Side-chain recognition between a minibinder and a nucleotidyltransferase domain-containing protein

The target is a nucleotidyltransferase domain-containing protein from Actinomycetes.

Target sequence: MSVSFGPVPVLTDALAGLDGVDRAYIYGSWAARYNGEPGPLPADVDVLVVGTPDADALFDLAEEASRRLRREVTMHRVSAAAWEAPTGDPFLTGVRERPLVRLNLDLDPC

Starting binder sequence: QIDLFEVLIELVEGGPKGIYDLQDKYRGNPIFMEIYKYYRKAYRKTKKNKELLKKLMEIFIKILIKNQ

Predicted starting complex, target first:
């Protein structure tokens, strides 16, 4: 049974309207719970944003999303090059090795 | 290792660009994450006053230095 609640639709809508975003994922404990791992209710929503979106716009989006969701939304912007080849980056390697929820930003469904 | 002077300058003078540049450099560093969380709280409290934000961040970072 899929879970369709606040973070996925809110973040998908917000990020779809932002230029420069190639891909986006929810990671961390929220994504783990979404994928069925048991544990306490997540306090934060961690979002990885792959691309080159404007920094001011991305920061404002995170603040607005945090208000709408009543949860801390943290945006982590990374380049496509770093995400595609994370060798030597323990953080990005760790993110890739754990559950992710890819946000559908209204790209063509191929 | 983390350069606390660099962090202060980038967060206060650079605003959101400074946040994401430091994130790129200090990903996963727990000291940076503590500073980043404080920055967001301070930003929310001072969102119309950049000079007050700078003062709050200077105080916080000085406290971090003394507690190390």
């Amino acid at each position: 049974m899929s879970v369709s609640f606040g973070p996925v639709p809110v973040l998908t809508d917000a990020l779809a309207g932002l230029d420069g975003v190639d891909r986006a994922y929810i990671y961390g404990s929220w994504a783990a719970r979404y994928n069925g791992e048991p544990g306490p209710l997540p306090a934060d929503v961690d979002v990885l944003v792959v691309g080159t979106p404007d920094a001011d716009a991305l920061f404002d989006l995170a603040e607005e999303a945090s208000r709408r969701l009543r949860r801390e939304v943290t945006m982590h912007r990374v380049s496509a090059a770093a995400w595609e080849a994370p060798t030597g980056d323990p953080f990005l390697t760790g993110v890739r090795e754990r559950p992710l929820v890819r946000l559908n930003l209204d790209l063509d469904p191929c | 290792q983390i350069d606390l002077f660099e962090v202060l300058i980038e967060l206060v003078e650079g605003g959101p660009k400074g946040i994401y540049d430091l994130q790129d450099k200090y990903r996963g560093n727990p000291i940076f994450m503590e500073i980043y969380k404080y920055y967001r709280k301070a930003y929310r409290k001072t969102k119309k006053n950049k000079e007050l934000l700078k003062k709050l961040m200077e105080i916080f970072i000085k406290i971090l230095i003394k507690n190390q």

All structures and binding effects described here come from computation, not from experiment.

The first trial makes Q23A in the starting binder, which serves as the reference until a variant surpasses it. Q23, in helix 2, hydrogen-bonds to the backbone of target M75 and R77 and rests against H76. Predicted binding is reduced. Alanine makes no lasting contact, and binder Y20 and R27 also lose some packing, suggesting that the glutamine amide holds this region against the target strand.

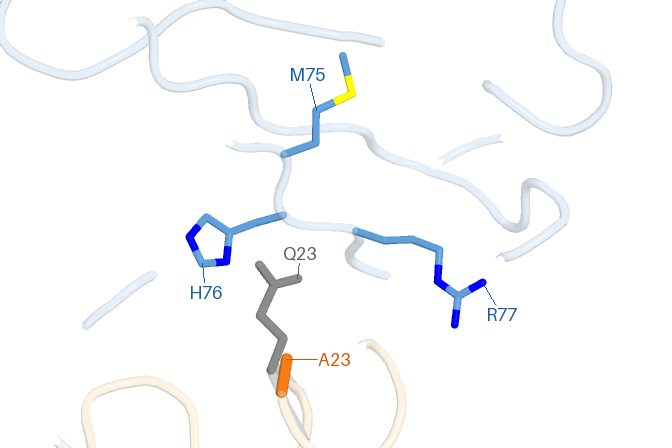
Q23A beside target M75, H76 and R77, with the old side chain in gray, the new in orange and target residues in blue. Dashes in these pictures mark polar contacts in a single prediction; the description keeps to bonds found in a majority of the models.

Trial 2, Y20R, replaces a helix 2 tyrosine that lies against target A55, L58, F59, M75 and R77. Computed binding goes down sharply. Arginine finds no steady partner, and the binder adopts a different pose. A flexible, charged chain is probably a poor substitute for a ring on this largely nonpolar patch.

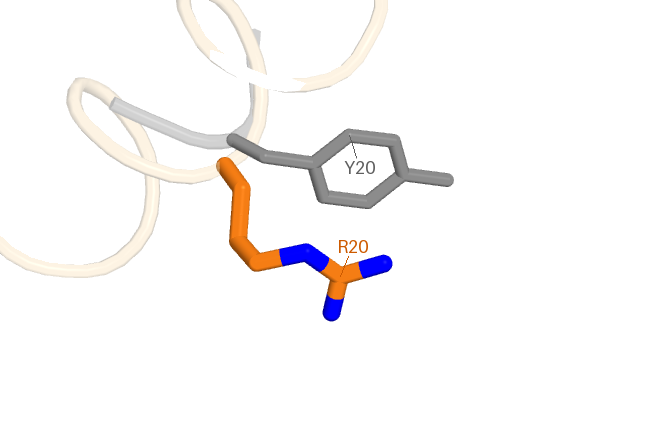
Y20R, with the old binder overlaid on the new pose and no target residue near enough to draw.

In trial 3, P16S changes a helix 2 proline that touches target A55, D56 and F59. The variant is a much poorer predicted binder. Serine stays against A55 and D56 and hydrogen-bonds to the latter, but leaves F59, while binder Q23, R27 and R40 shed contacts. The added polar bond apparently cannot make up for the lost packing.

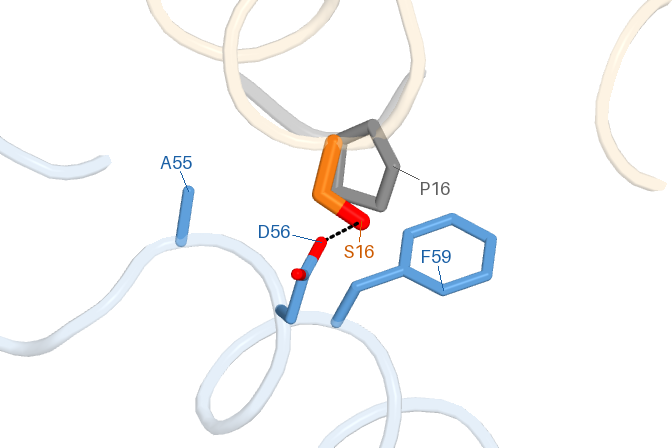
P16S with target A55, D56 and F59.

Trial 4 combines Y20N with R44G. Binder Y20 covers the nonpolar patch, and R44, in helix 3, forms salt bridges with target E63 and E72. The pair underperforms badly in silico, and no reliable pose emerges. Loss of the ring, loss of charge pairing and a helix-loosening glycine could each contribute, but their effects cannot be separated.

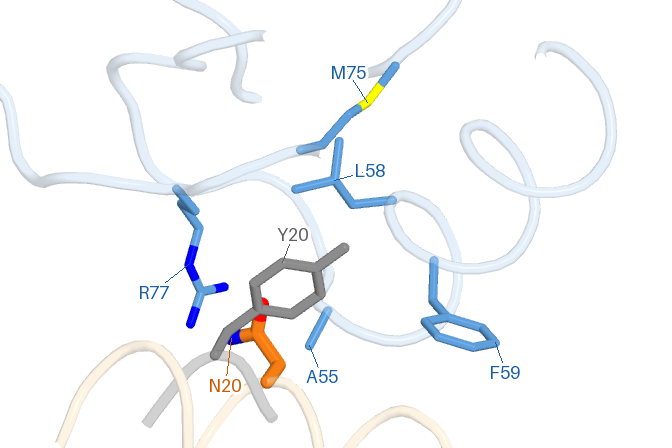
Y20N with target A55, L58, F59, M75 and R77.

Trial 5 makes I19V and R27L. I19, in helix 2, touches target F59, while the loop residue R27 lies against target H76, F91 and L92 and forms a salt bridge with D89. Computed binding goes down. The smaller valine only grazes F59, and leucine keeps the other loop partners but gives up D89. Either loss may be responsible.

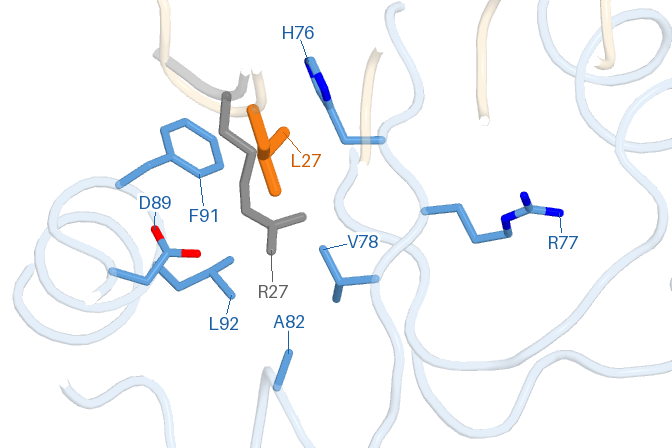
R27L with target residues including H76, D89, F91 and L92.

Trial 6 introduces R40Q in helix 3. The arginine forms salt bridges with target E63 and E72 and hydrogen bonds with S66, T74 and the V73 backbone. Predicted binding is essentially unchanged, and the reference stays. Glutamine retains the V73 bond and meets target F59. Elsewhere, binder Y36 bonds to the target M75 backbone, binder Y43 bonds to target D60, and binder K37 pairs with target D44. These gains may offset the lost salt bridges.

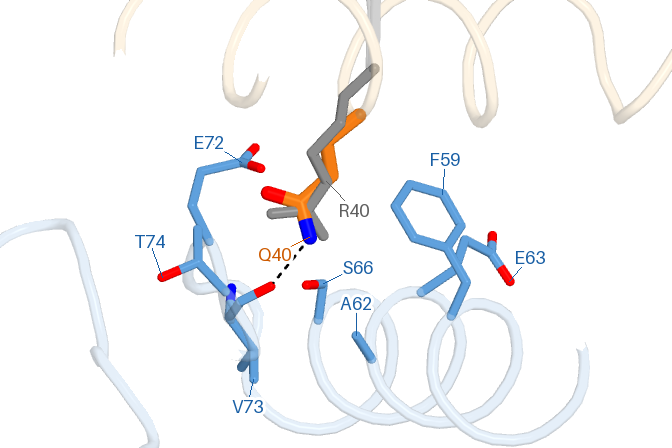
R40Q with target residues including F59, E63, E72 and V73.

Y43L, in trial 7, replaces a helix 3 tyrosine that leans on target F59. The mutant underperforms in silico. Leucine only brushes F59 and E63, and binder Q23 loses its bond to the target R77 backbone. Leucine seems to lack the reach and flat face needed to engage F59 from here.

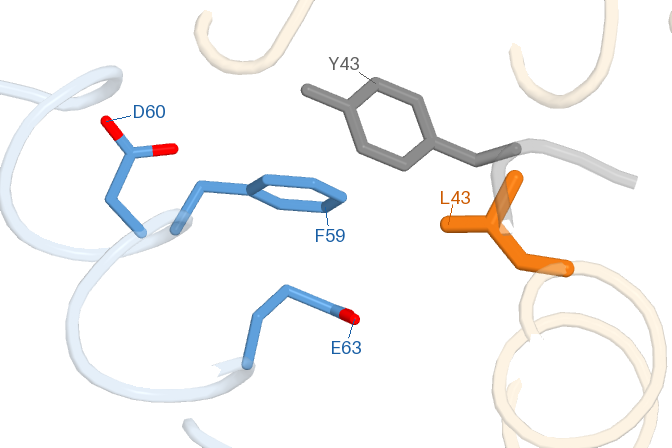
Y43L with target F59, D60 and E63.

Trial 8, R40M, returns to the arginine that bridges target E63 and E72. Computed binding holds about level, and the mutation is not kept. Methionine settles against target F59 and A62, and the hydrogen bonds from binder Y36 and Y43 seen in trial 6 reappear. Charge thus looks dispensable at position 40 when a fairly long side chain supplies other contacts.

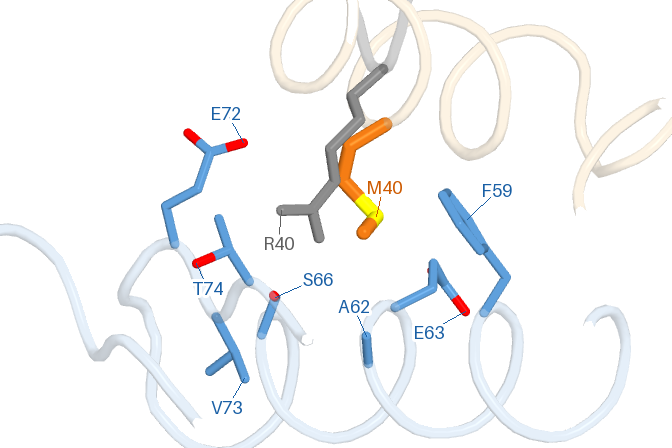
R40M with target residues including F59, A62, E63 and E72.

Trial 9 makes Y43M, again replacing the tyrosine beside target F59. The result is a poorer predicted binder. Methionine has no stable contact, and links from binder Q23 to target R77 and from binder R44 to target E63 disappear. Together with Y43L, this suggests that hydrophobicity alone does not replace the aromatic ring.

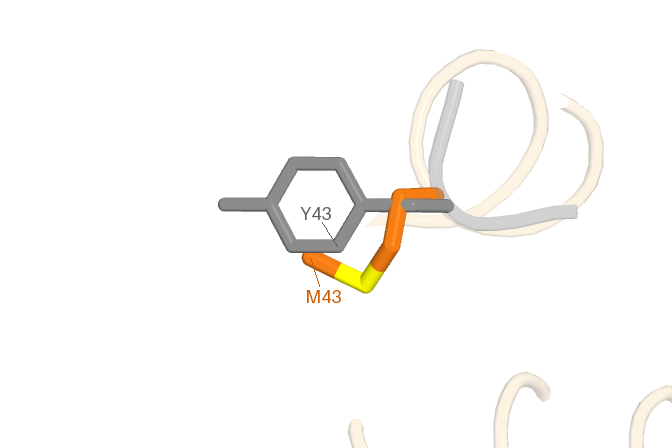
Y43M, with the old binder overlaid on the new pose and no target residue within drawing range.

Trial 10 pairs Q23H with R27N. Binder Q23 bonds to the backbone of target M75 and R77, and binder R27 reaches target H76, D89, F91 and L92. Predicted binding is reduced. Histidine merely skims T74, M75 and H76, and asparagine scarcely reaches F91. The ring probably misses the amide's bonding geometry and asparagine is probably too short, although neither mutation is tested alone.

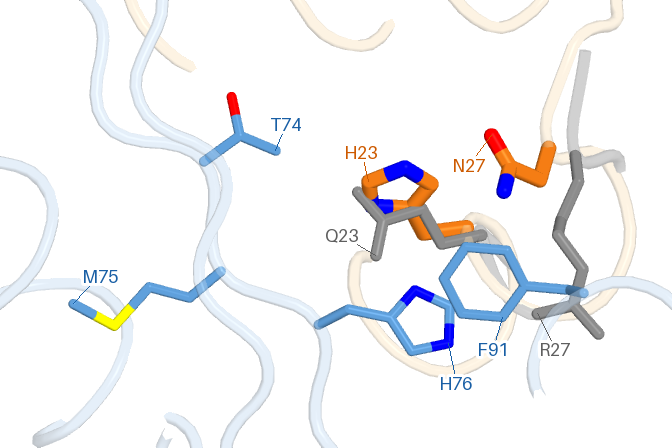
Q23H and R27N with target T74, M75, H76 and F91, the old binder overlaid on the new pose.

In trial 11, Y36W enlarges a helix 3 residue that sits against target T74. Computed binding goes down. Tryptophan still touches T74 and gains no partner, while binder Y20 loses contact with target M75. The extra bulk may disturb nearby packing, but the contacts offer little explanation.

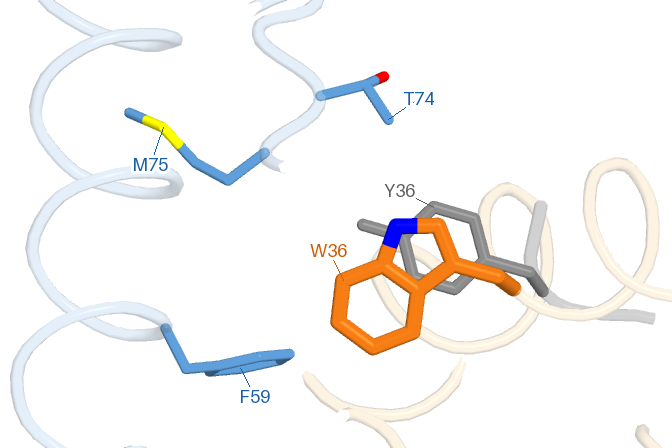
Y36W with target F59, T74 and M75.

Trial 12 makes K62L in helix 4, where the lysine has no steady contact with the target. The variant outperforms the reference in silico and takes its place. Leucine does not engage the target either. Binder Y43 gains a hydrogen bond to target D60, and binder R40 loses its bond to target T74. The D60 bond also appears in variants that bring no gain, so the contacts do not explain this result. An effect on the binder's own fold is possible.

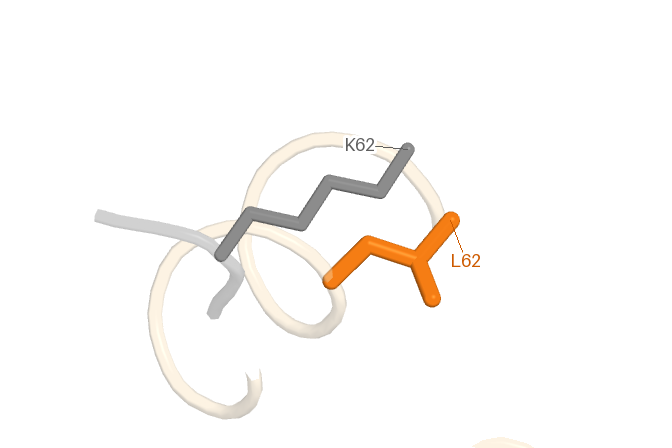
K62L, with no target residue close enough to show.

Trial 13 adds I19L to the reference, which now carries K62L and in which I19 no longer touches the target steadily. Predicted binding is improved, and the mutation is carried forward. Leucine reaches target F59, and binder Y36 gains a hydrogen bond to the target M75 backbone. Leucine branches farther from the backbone than isoleucine or valine, which likely suits the helix and brings more nonpolar surface to F59.

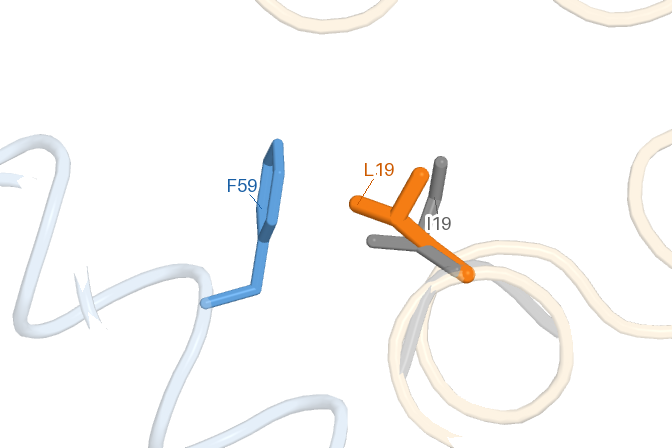
I19L with target F59.

Trial 14 combines K17M with Y36W. K17, in helix 2, only grazes target A55, while Y36 touches target T74 and now bonds to the M75 backbone. Predicted binding is greatly reduced, and the binder cannot be placed with confidence. Tryptophan is a plausible cause, since it removes the hydroxyl and underperforms alone in trial 11, but K17M may share the responsibility.

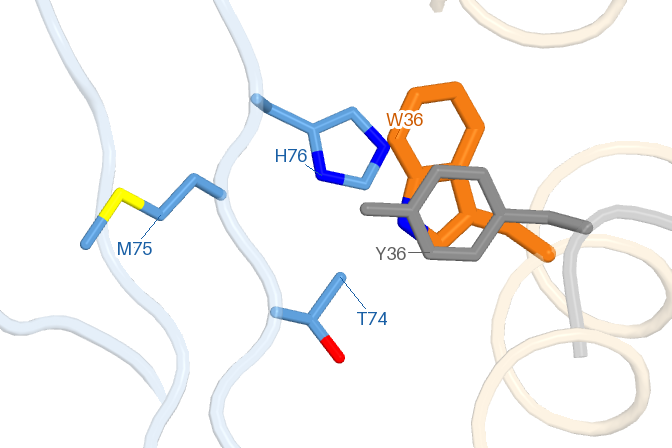
Y36W with target T74, M75 and H76.

Trial 15 combines P16N with Y36F. In the reference, P16 rests on target D56 and F59, and Y36 engages target T74 and the M75 backbone. The double mutant is a better predicted binder and becomes the reference. Asparagine touches A55, D56 and F59 and hydrogen-bonds to D56. Phenylalanine keeps T74 but forfeits the backbone bond, and binder Y20 leaves target M75 and R77. Unlike serine, asparagine gains the D56 bond without sacrificing F59, which may explain the contrast, though neither mutation can be credited separately.

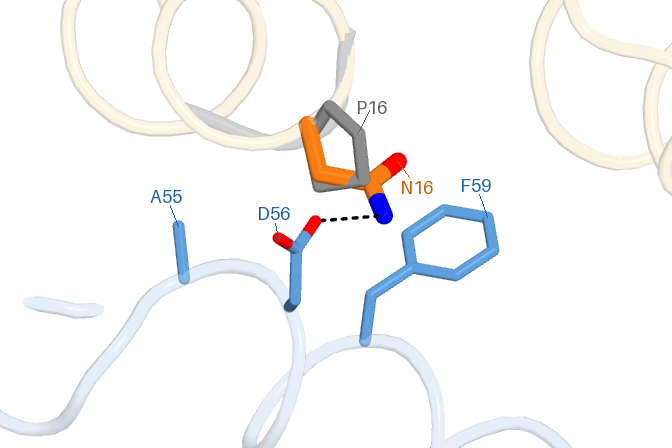
P16N with target A55, D56 and F59.

Trial 16 makes R40N. Here the arginine touches target F59 in addition to its polar links with E63, S66, E72, V73 and T74. Computed binding goes down steeply. Asparagine keeps only F59. Binder D21 also loses its salt bridge to target R77, and binder Q23 its bond to the target M75 backbone. Since glutamine and methionine are tolerated, albeit in an earlier reference, insufficient length is a likelier cause than lost charge alone.

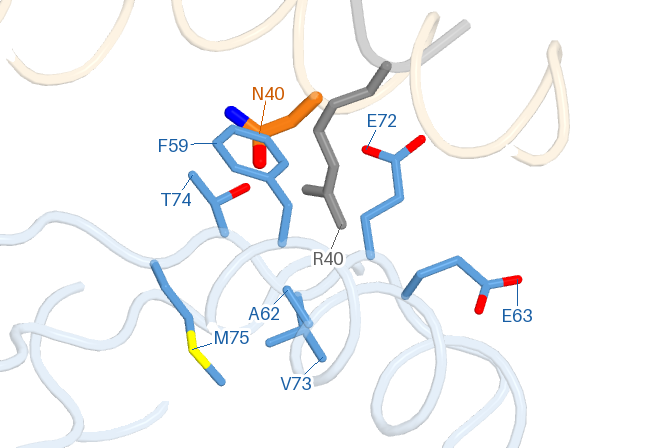
R40N with target residues including F59, E63, E72, V73 and T74.

The best design overall is that of trial 15. It carries P16N, I19L, Y36F and K62L, has a confidently modelled interface, and is a far better predicted binder than the starting design.

Final binder sequence: QIDLFEVLIELVEGGNKGLYDLQDKYRGNPIFMEIFKYYRKAYRKTKKNKELLKKLMEIFILILIKNQ

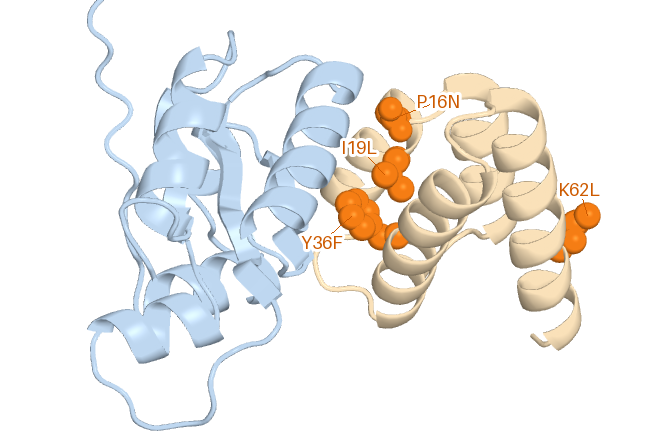
The final complex, with the target in pale blue, the binder in pale orange and side chains that differ from the start as orange spheres.

The predictions favor a binder that surrounds target F59 with nonpolar surface: leucine at binder position 19 and tyrosines at 20 and 43, alongside the untested Y39. They also favor glutamine at 23, whose amide bonds to the exposed backbone of the target strand. Position 16 appears to need a residue that keeps F59 contact, and asparagine does so while bonding to target D56.

Binder arginines at 27 and 44 complement the target's acidic D89, E63 and E72, although the evidence for them, as for N16 and F36, comes only from double mutants. Position 40 seems to need reach more than charge, and leucine is favored at 62 for reasons the interface does not reveal. The predictions argue against non-aromatic replacements at 20 and 43, loss of the amide at 23, serine at 16, tryptophan at 36, and a side chain as short as asparagine at 40.